Minibinder design against flavoredoxin from Syntrophorhabdus

This site on Syntrophorhabdus flavoredoxin asks a binder to cover aromatic rings and small, mostly backbone-lined surfaces while accommodating the acidic and basic side chains around them. Every structure here is a model, and every effect on binding comes from calculation rather than measurement.

Target sequence: MELKEISPEAITDNTFRLIGKDWMLVTAGTEASFNTMTAAWGGLGVLWDKKICFCVIRPTRYTYAFMEKSEGFTLSFFEEQYRDILTYCGTKSGKDVNKVAETGLTPVFDRGAIYFGGARLVIVCRKIYTQDIAPENFLDPELDKFYPKKDYHRMYVGEILRCLSMQ

Starting binder, 71 residues: GFDFMDYLDSYLGVQILAYVAEKHKEEIMAQMNGKQKKLFKKLLKLFKKFDENPSFKTYDKIIEVIEELEQ

Co-folded model of the target and the binder:
Amino acid sequence: MELKEISPEAITDNTFRLIGKDWMLVTAGTEASFNTMTAAWGGLGVLWDKKICFCVIRPTRYTYAFMEKSEGFTLSFFEEQYRDILTYCGTKSGKDVNKVAETGLTPVFDRGAIYFGGARLVIVCRKIYTQDIAPENFLDPELDKFYPKKDYHRMYVGEILRCLSMQ
Amino acid sequence: GFDFMDYLDSYLGVQILAYVAEKHKEEIMAQMNGKQKKLFKKLLKLFKKFDENPSFKTYDKIIEVIEELEQ
């Protein structure tokens, strides 16, 4: 069983479950210095005539600096047996722990992208747009309840360069 | 150790708590008195409700039960 390249259009997952229920690892950096975190917010779509994904990162998260410096990022998705690993990566900061060593995740360094062996789907992106969520743009004022510390997410839109699926 | 608000969008944090609570349900309940067990069972039901239909209303109820369990 190995990750093999597929067209983005071959992704058939229900995105609400893929991202919001199955979660993902957002990974950025270089072979010498990378970081990952668990996320449950994001999307897949079409914008600017490109197949895109987006994710959002609070500026207070350790991963933020890696996302800012990197030209790209990856999204990795896993089967249920990885739930403890994703829980760990979602509750610990890479500032405090070595997530790879503690979880046994196997990093793969592939043409400048970093992702993980054991993933069932990997999306490799280059960053094409960023924007901070602006509280003055909340048309639903209850959305500000996600930001009691005023740490509004930065949205990163990525052009999908490659998709890899476990075969 | 786990501070729910420090890690979160609301969906992921609640889902992590729900996963951990369900996985370790028996161990957790074994350390609880009768009042705490009733509150914990209520919390598990709220986690299922939130999973089916997330809302700030359900989130607030979850936080209230967690705070009561910590008293």

In the starting model, binder Leu12, Gln15 and Ile16 gather around target Trp23. Binder Tyr19 and Lys23 meet target Asp84, binder Asp51 pairs with target Lys21, and binder Phe56 lies against target Glu142, Lys145 and Phe146. Each design is compared with the parent sequence, meaning the best one so far.

1. D9E, Q15R and Y19Q greatly reduce predicted binding. In the parent sequence, Asp9 in helix 1 grazes target Arg58. In helix 2, Gln15 hydrogen-bonds to target Trp23 and the Gly20 backbone, while Tyr19 rests on target Arg83 and Asp84 and hydrogen-bonds to the latter. The variant cannot be placed reliably, so its contacts offer no explanation.

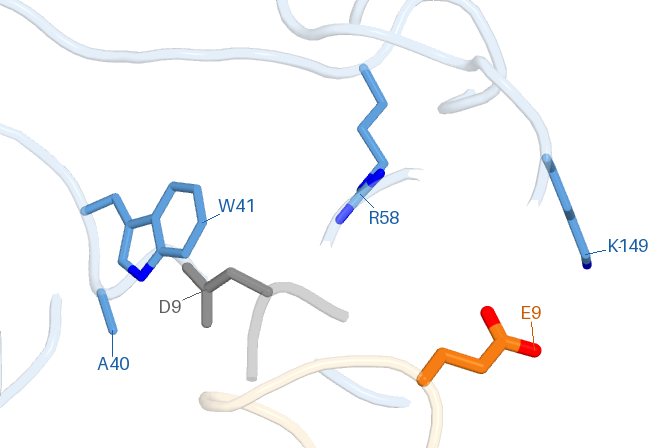
D9E, with the variant laid onto the earlier pose near target Ala40, Trp41, Arg58 and Lys149; close-ups show old side chains in gray, new ones in orange and target residues in blue. In every panel, a dashed line is a polar contact in that particular model; the discussion ignores those that don't recur across predictions.

2. With Y11D, predicted binding is improved. Tyr11, in the loop after helix 1, only brushes target Trp41. Asp11 sits against that ring, forms a salt bridge with target Arg58 and hydrogen-bonds to target His153. A short carboxylate appears to suit these basic and polar neighbors better than a bulky phenol. Y11D joins the parent sequence.

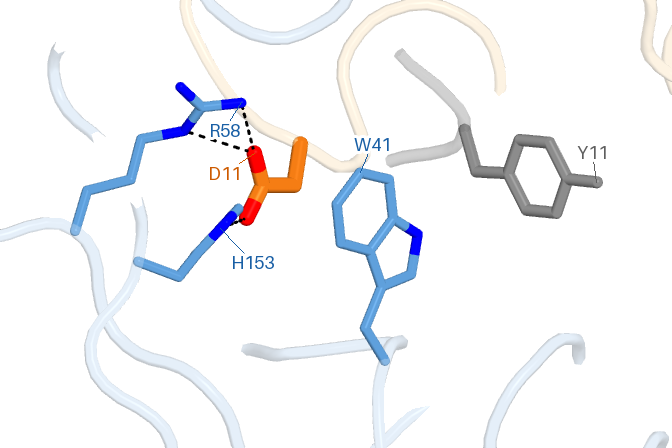
Y11D beside target Trp41, Arg58 and His153, with the old binder laid onto the new pose.

3. The design with L12M, Y19R and D51A is expected to be a much weaker binder. Met12 in the loop keeps leucine's contacts with target Trp23, Thr38, Ala39 and Ala40. Arg19 makes salt bridges to target Glu80 and Asp84 but brings positive charge near Arg83. Ala51 in helix 3 keeps a backbone hydrogen bond to target Lys21 and loses the salt bridge. Repulsion and the lost charge pair may both contribute.

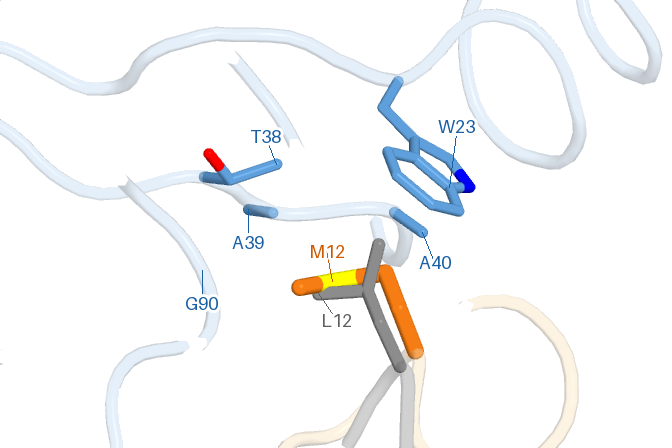
L12M with target Trp23, Thr38, Ala39, Ala40 and Gly90.

4. Q15Y, Y19D and D51Q are predicted to be strongly deleterious together. Tyr15 still touches target Trp23 but lacks glutamine's hydrogen bonds. Asp19 trades the ring's packing and its bond to target Asp84 for a salt bridge with Arg83, and neutral Gln51 retains only the backbone bond to target Lys21. The new charge pair apparently cannot offset these losses.

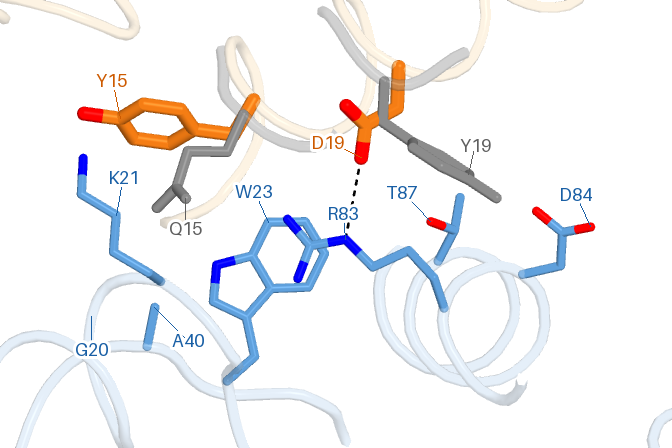
Y19D and Q15Y near target Gly20, Trp23, Arg83 and Asp84.

5. Predicted binding falls sharply with D11F, Q15L and Y19Q. The edits remove the carboxylate facing target Arg58, the amide bonded to target Trp23 and the phenol bonded to target Asp84. No dependable binding arrangement emerges, so the loss cannot be traced to a particular edit.

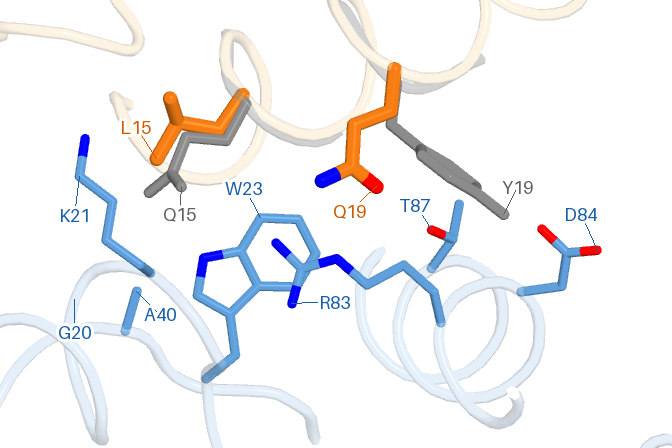
Y19Q and Q15L near target Gly20, Trp23, Arg83 and Asp84.

6. D11N, L12I and Q15M give what is expected to be a far weaker binder. Asn11 leaves target Trp41, Arg58 and His153 for Met37 and Gly90, hydrogen-bonding to Arg61 and the Gly90 backbone. Ile12 keeps leucine's partners, while Met15 touches target Trp23 and Ala40 without hydrogen bonds. Asparagine resembles aspartate but cannot form a salt bridge, which may account for part of the loss.

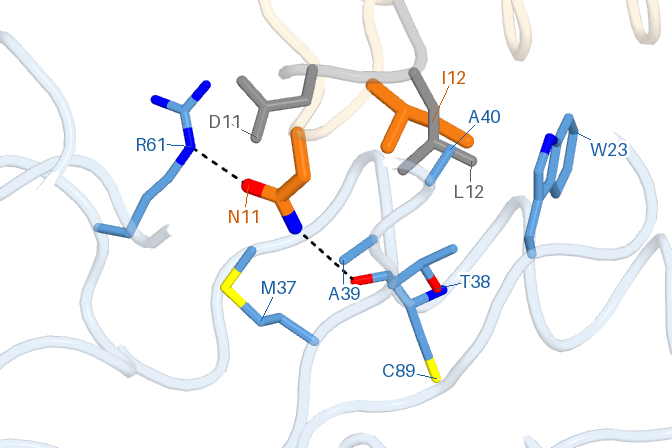
D11N and L12I near target Trp23, Met37, Ala40 and Arg61, with the old binder laid onto the new pose.

7. Combining Q15W, V20K and F56Y reduces predicted binding substantially. Trp15 contacts target Trp23 but drops glutamine's hydrogen bonds. Lys20 in helix 2, like valine, only skims target Thr87. Tyr56 in helix 4 holds target Glu142 and Phe146 but loses Lys145. The larger side chains may fit poorly, although binder Ile16 and Tyr19 both gain contact with Thr87.

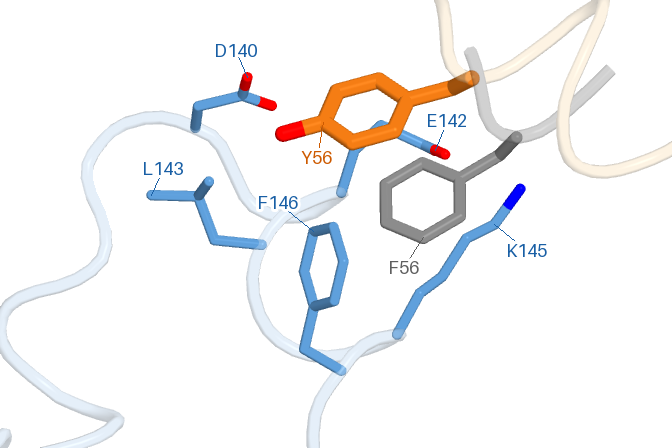
F56Y among target Asp140, Glu142, Leu143, Lys145 and Phe146.

8. L12F, Q15S and Y19F are predicted to be highly deleterious. Phe12 exchanges target Trp23 for Gly90, which binder Ile16 no longer touches. Ser15 keeps the hydrogen bond to Trp23 but not the one to target Gly20. Phe19 lies against target Trp23 and Arg83, with no hydroxyl to offer Asp84. Crowding at position 12 and the missing hydroxyl are both plausible causes.

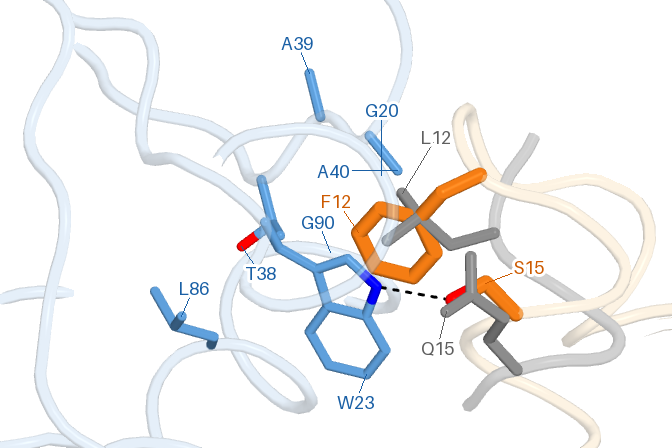
L12F and Q15S near target Gly20, Trp23, Thr38, Ala40 and Gly90.

9. Y19L alone reduces predicted binding. Leucine makes only glancing contact with target Trp23, Arg83 and Thr87, losing tyrosine's packing and its hydrogen bond to Asp84. The binder's loop also readjusts, with Asp11 leaving target Trp41 and His153 for Met37 and Arg61. This single edit suggests that position 19 benefits from a broad ring with a polar tip.

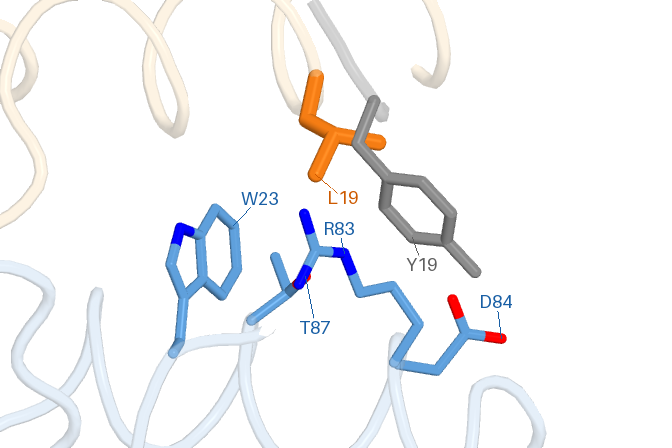
Y19L beside target Trp23, Arg83, Asp84 and Thr87.

10. With Y7Q, D11P and I16V, the design is expected to bind much more weakly. Gln7 in helix 1 hardly reaches target Thr91, where tyrosine was seated. Pro11 touches target Met37 but has none of aspartate's polar bonds, and the shorter Val16 in helix 2 keeps target Trp23 and Thr91 while losing Gly90. The binder changes position, perhaps because several supports weaken at once.

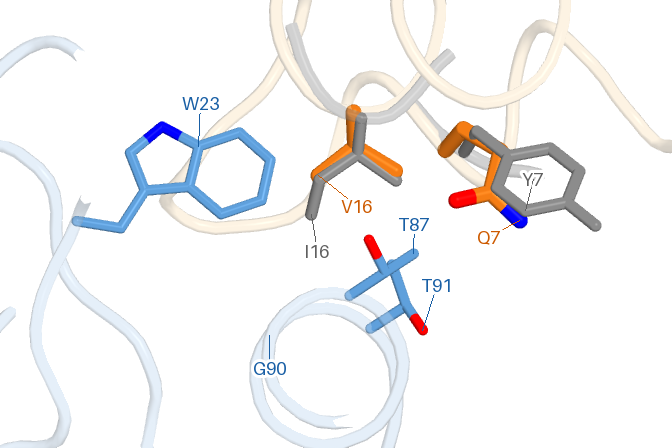
I16V and Y7Q with target Trp23, Thr87, Gly90 and Thr91.

11. V20P causes a large reduction in predicted binding. Proline sits more firmly against target Thr87 than valine does, but the binder moves. Helix 4 gains contacts with target Leu143, Lys145 and Phe146, while Asp11 loses target Trp41 and Gln15 loses its hydrogen bond to target Trp23. Proline lacks a backbone NH and, this far into helix 2, probably distorts it.

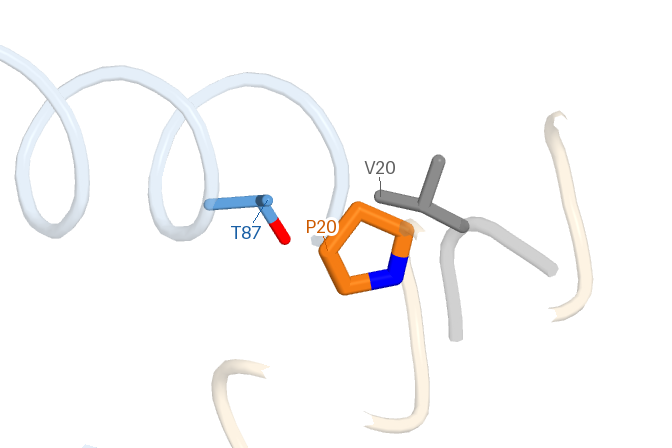
V20P next to target Thr87.

12. Together, L12I, I16F and F56T are predicted to be deleterious. Ile12 preserves leucine's contacts, and Phe16 adds target Thr38 and Thr87 to isoleucine's partners. Thr56, however, retains only target Lys145, giving up Glu142 and Phe146. Losing the ring in helix 4 may outweigh the wider contact at position 16, though these edits are not separated.

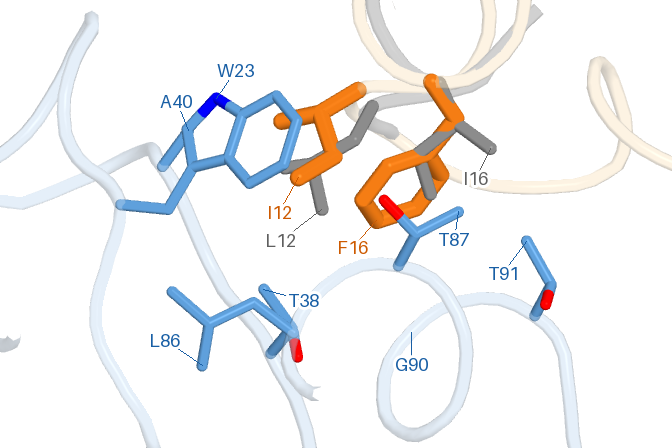
I16F and L12I near target Trp23, Thr38, Thr87, Gly90 and Thr91.

13. Predicted binding is much reduced by L12G, D51Q and F56M. Gly12 has only faint contact with target Thr38 and Ala40, Gln51 loses the salt bridge to target Lys21, and Met56 keeps phenylalanine's partners. Binder Asp11 also loses its salt bridge to target Arg58. Glycine may leave the loop too flexible and target Trp23 less covered.

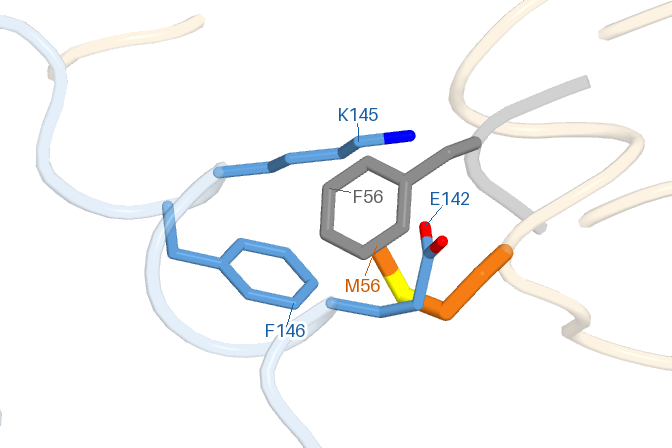
F56M against target Glu142, Lys145 and Phe146.

14. A far weaker binder is expected from I16M, Y19R and F56T. Met16 exchanges target Trp23 for Thr87. Arg19 forms a salt bridge with target Asp84 and a hydrogen bond to Thr87, but again lies near the positive Arg83. Thr56 touches only target Glu142. Charge repulsion and the loss of aromatic packing are likelier explanations than the methionine, though none is isolated.

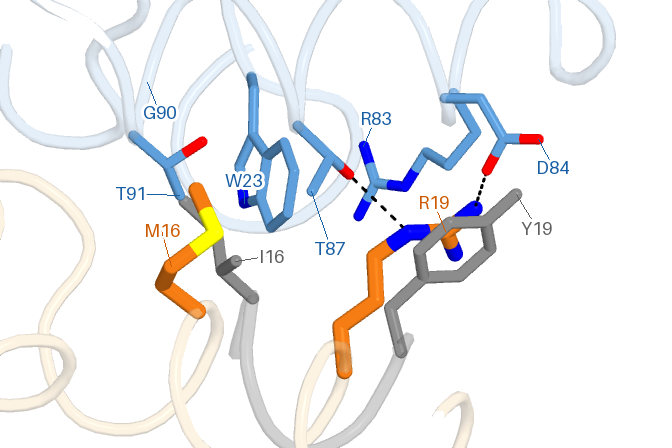
Y19R and I16M near target Trp23, Arg83, Asp84, Thr87 and Gly90.

15. L12A, F50Y and I66V are predicted to be beneficial. Ala12 keeps target Trp23 while releasing Thr38, Ala39 and Ala40. Tyr50 in helix 3 newly grazes target Phe146, and position 66 in helix 4 remains off the interface. Binder Asp9 gains a salt bridge and a backbone hydrogen bond to target Arg61, and Asp11 trades target Trp41 for Met37. A methyl group may let the loop settle without glycine's flexibility, but the credit belongs to the set. All three edits enter the parent sequence.

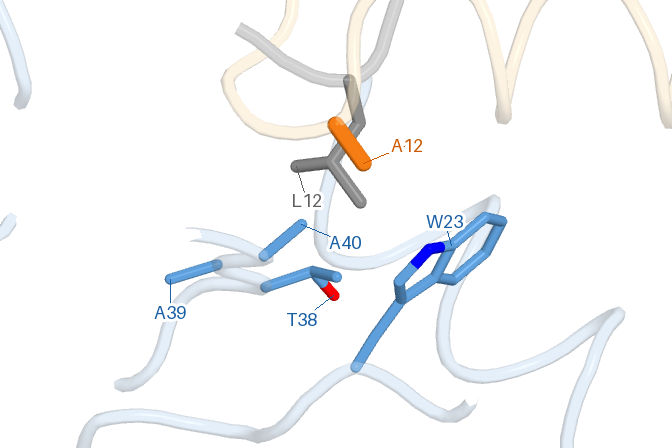
L12A with target Trp23, Thr38, Ala39 and Ala40.

16. K57E leaves predicted binding essentially unchanged. Neither lysine nor glutamate at this helix 4 position makes a lasting contact with the target, which probably explains why reversing the charge is neutral. The parent sequence keeps Lys57.

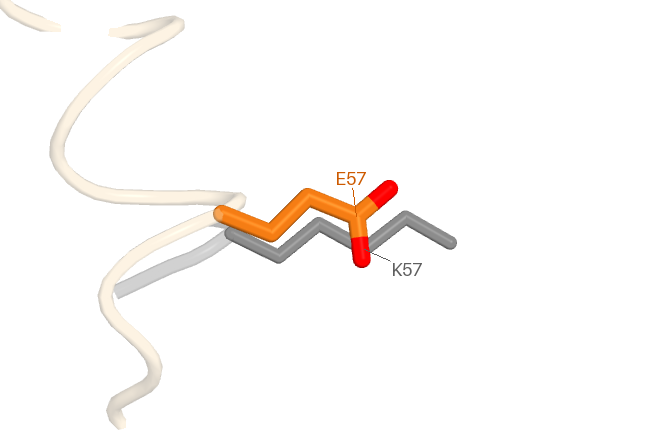
K57E, with no target residue close enough to be drawn.

17. The design with M5Q, Q15P and I16M is expected to be a stronger binder. Position 5 in helix 1 stays clear of the target. Pro15 rests on target Trp23 without glutamine's hydrogen bonds, and Met16 keeps target Trp23, Thr87 and Gly90 but loses Thr91. Binder Asp11 gains a backbone hydrogen bond to target Ala40 and Tyr7 reaches Thr87, while Asp9 loses its salt bridge and Tyr19 loosens against target Asp84. Proline is often tolerated near a helix's start and may steady the preceding loop, although its effect is not isolated. All three edits are kept.

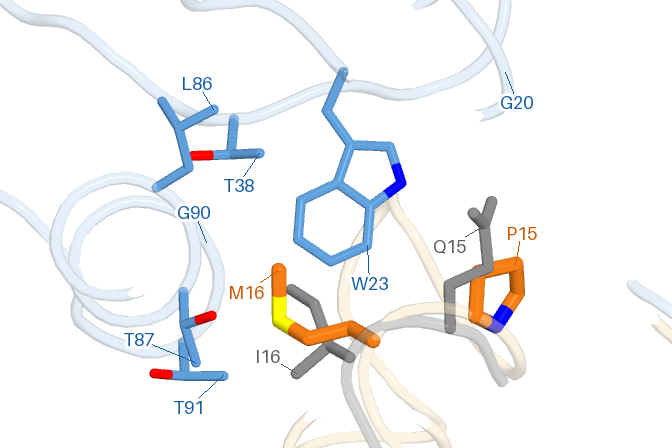
I16M and Q15P near target Gly20, Trp23, Thr87, Gly90 and Thr91.

Design 17 is the best overall, carrying M5Q, Y11D, L12A, Q15P, I16M, F50Y and I66V. Its interface is modelled with confidence, and its predicted binding is greatly improved over the start.

Final binder: GFDFQDYLDSDAGVPMLAYVAEKHKEEIMAQMNGKQKKLFKKLLKLFKKYDENPSFKTYDKIIEVVEELEQ

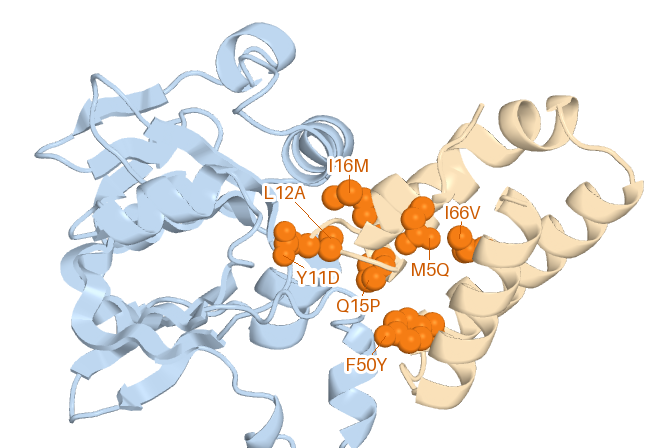
The final complex, with the target in pale blue, the binder in pale orange and side chains that differ from the start as orange spheres.

For this target, the predictions most directly favor aspartate at binder position 11 and tyrosine at 19, both supported by single edits. In the final model, Asp11 engages target Arg58, Arg61 and His153, while Tyr19 lies on target Arg83 and hydrogen-bonds to Asp84. Around target Trp23, they favor compact nonpolar residues, Ala12 and Pro15, alongside a flexible hydrophobic Met16; the hydrogen bonds of Gln15 appear dispensable in that setting.

With less direct evidence, the predictions favor keeping binder Tyr7 against target Thr87 and Thr91, Phe56 against target Leu143 and Phe146, and the salt bridges from binder Asp51 to target Lys21 and binder Lys23 to target Asp84. They argue against proline at 20 and leucine at 19. From combined edits only, they also discourage an uncharged residue at 11 or 51, a charged one at 19, glycine or phenylalanine at 12, large rings at 15 and threonine at 56.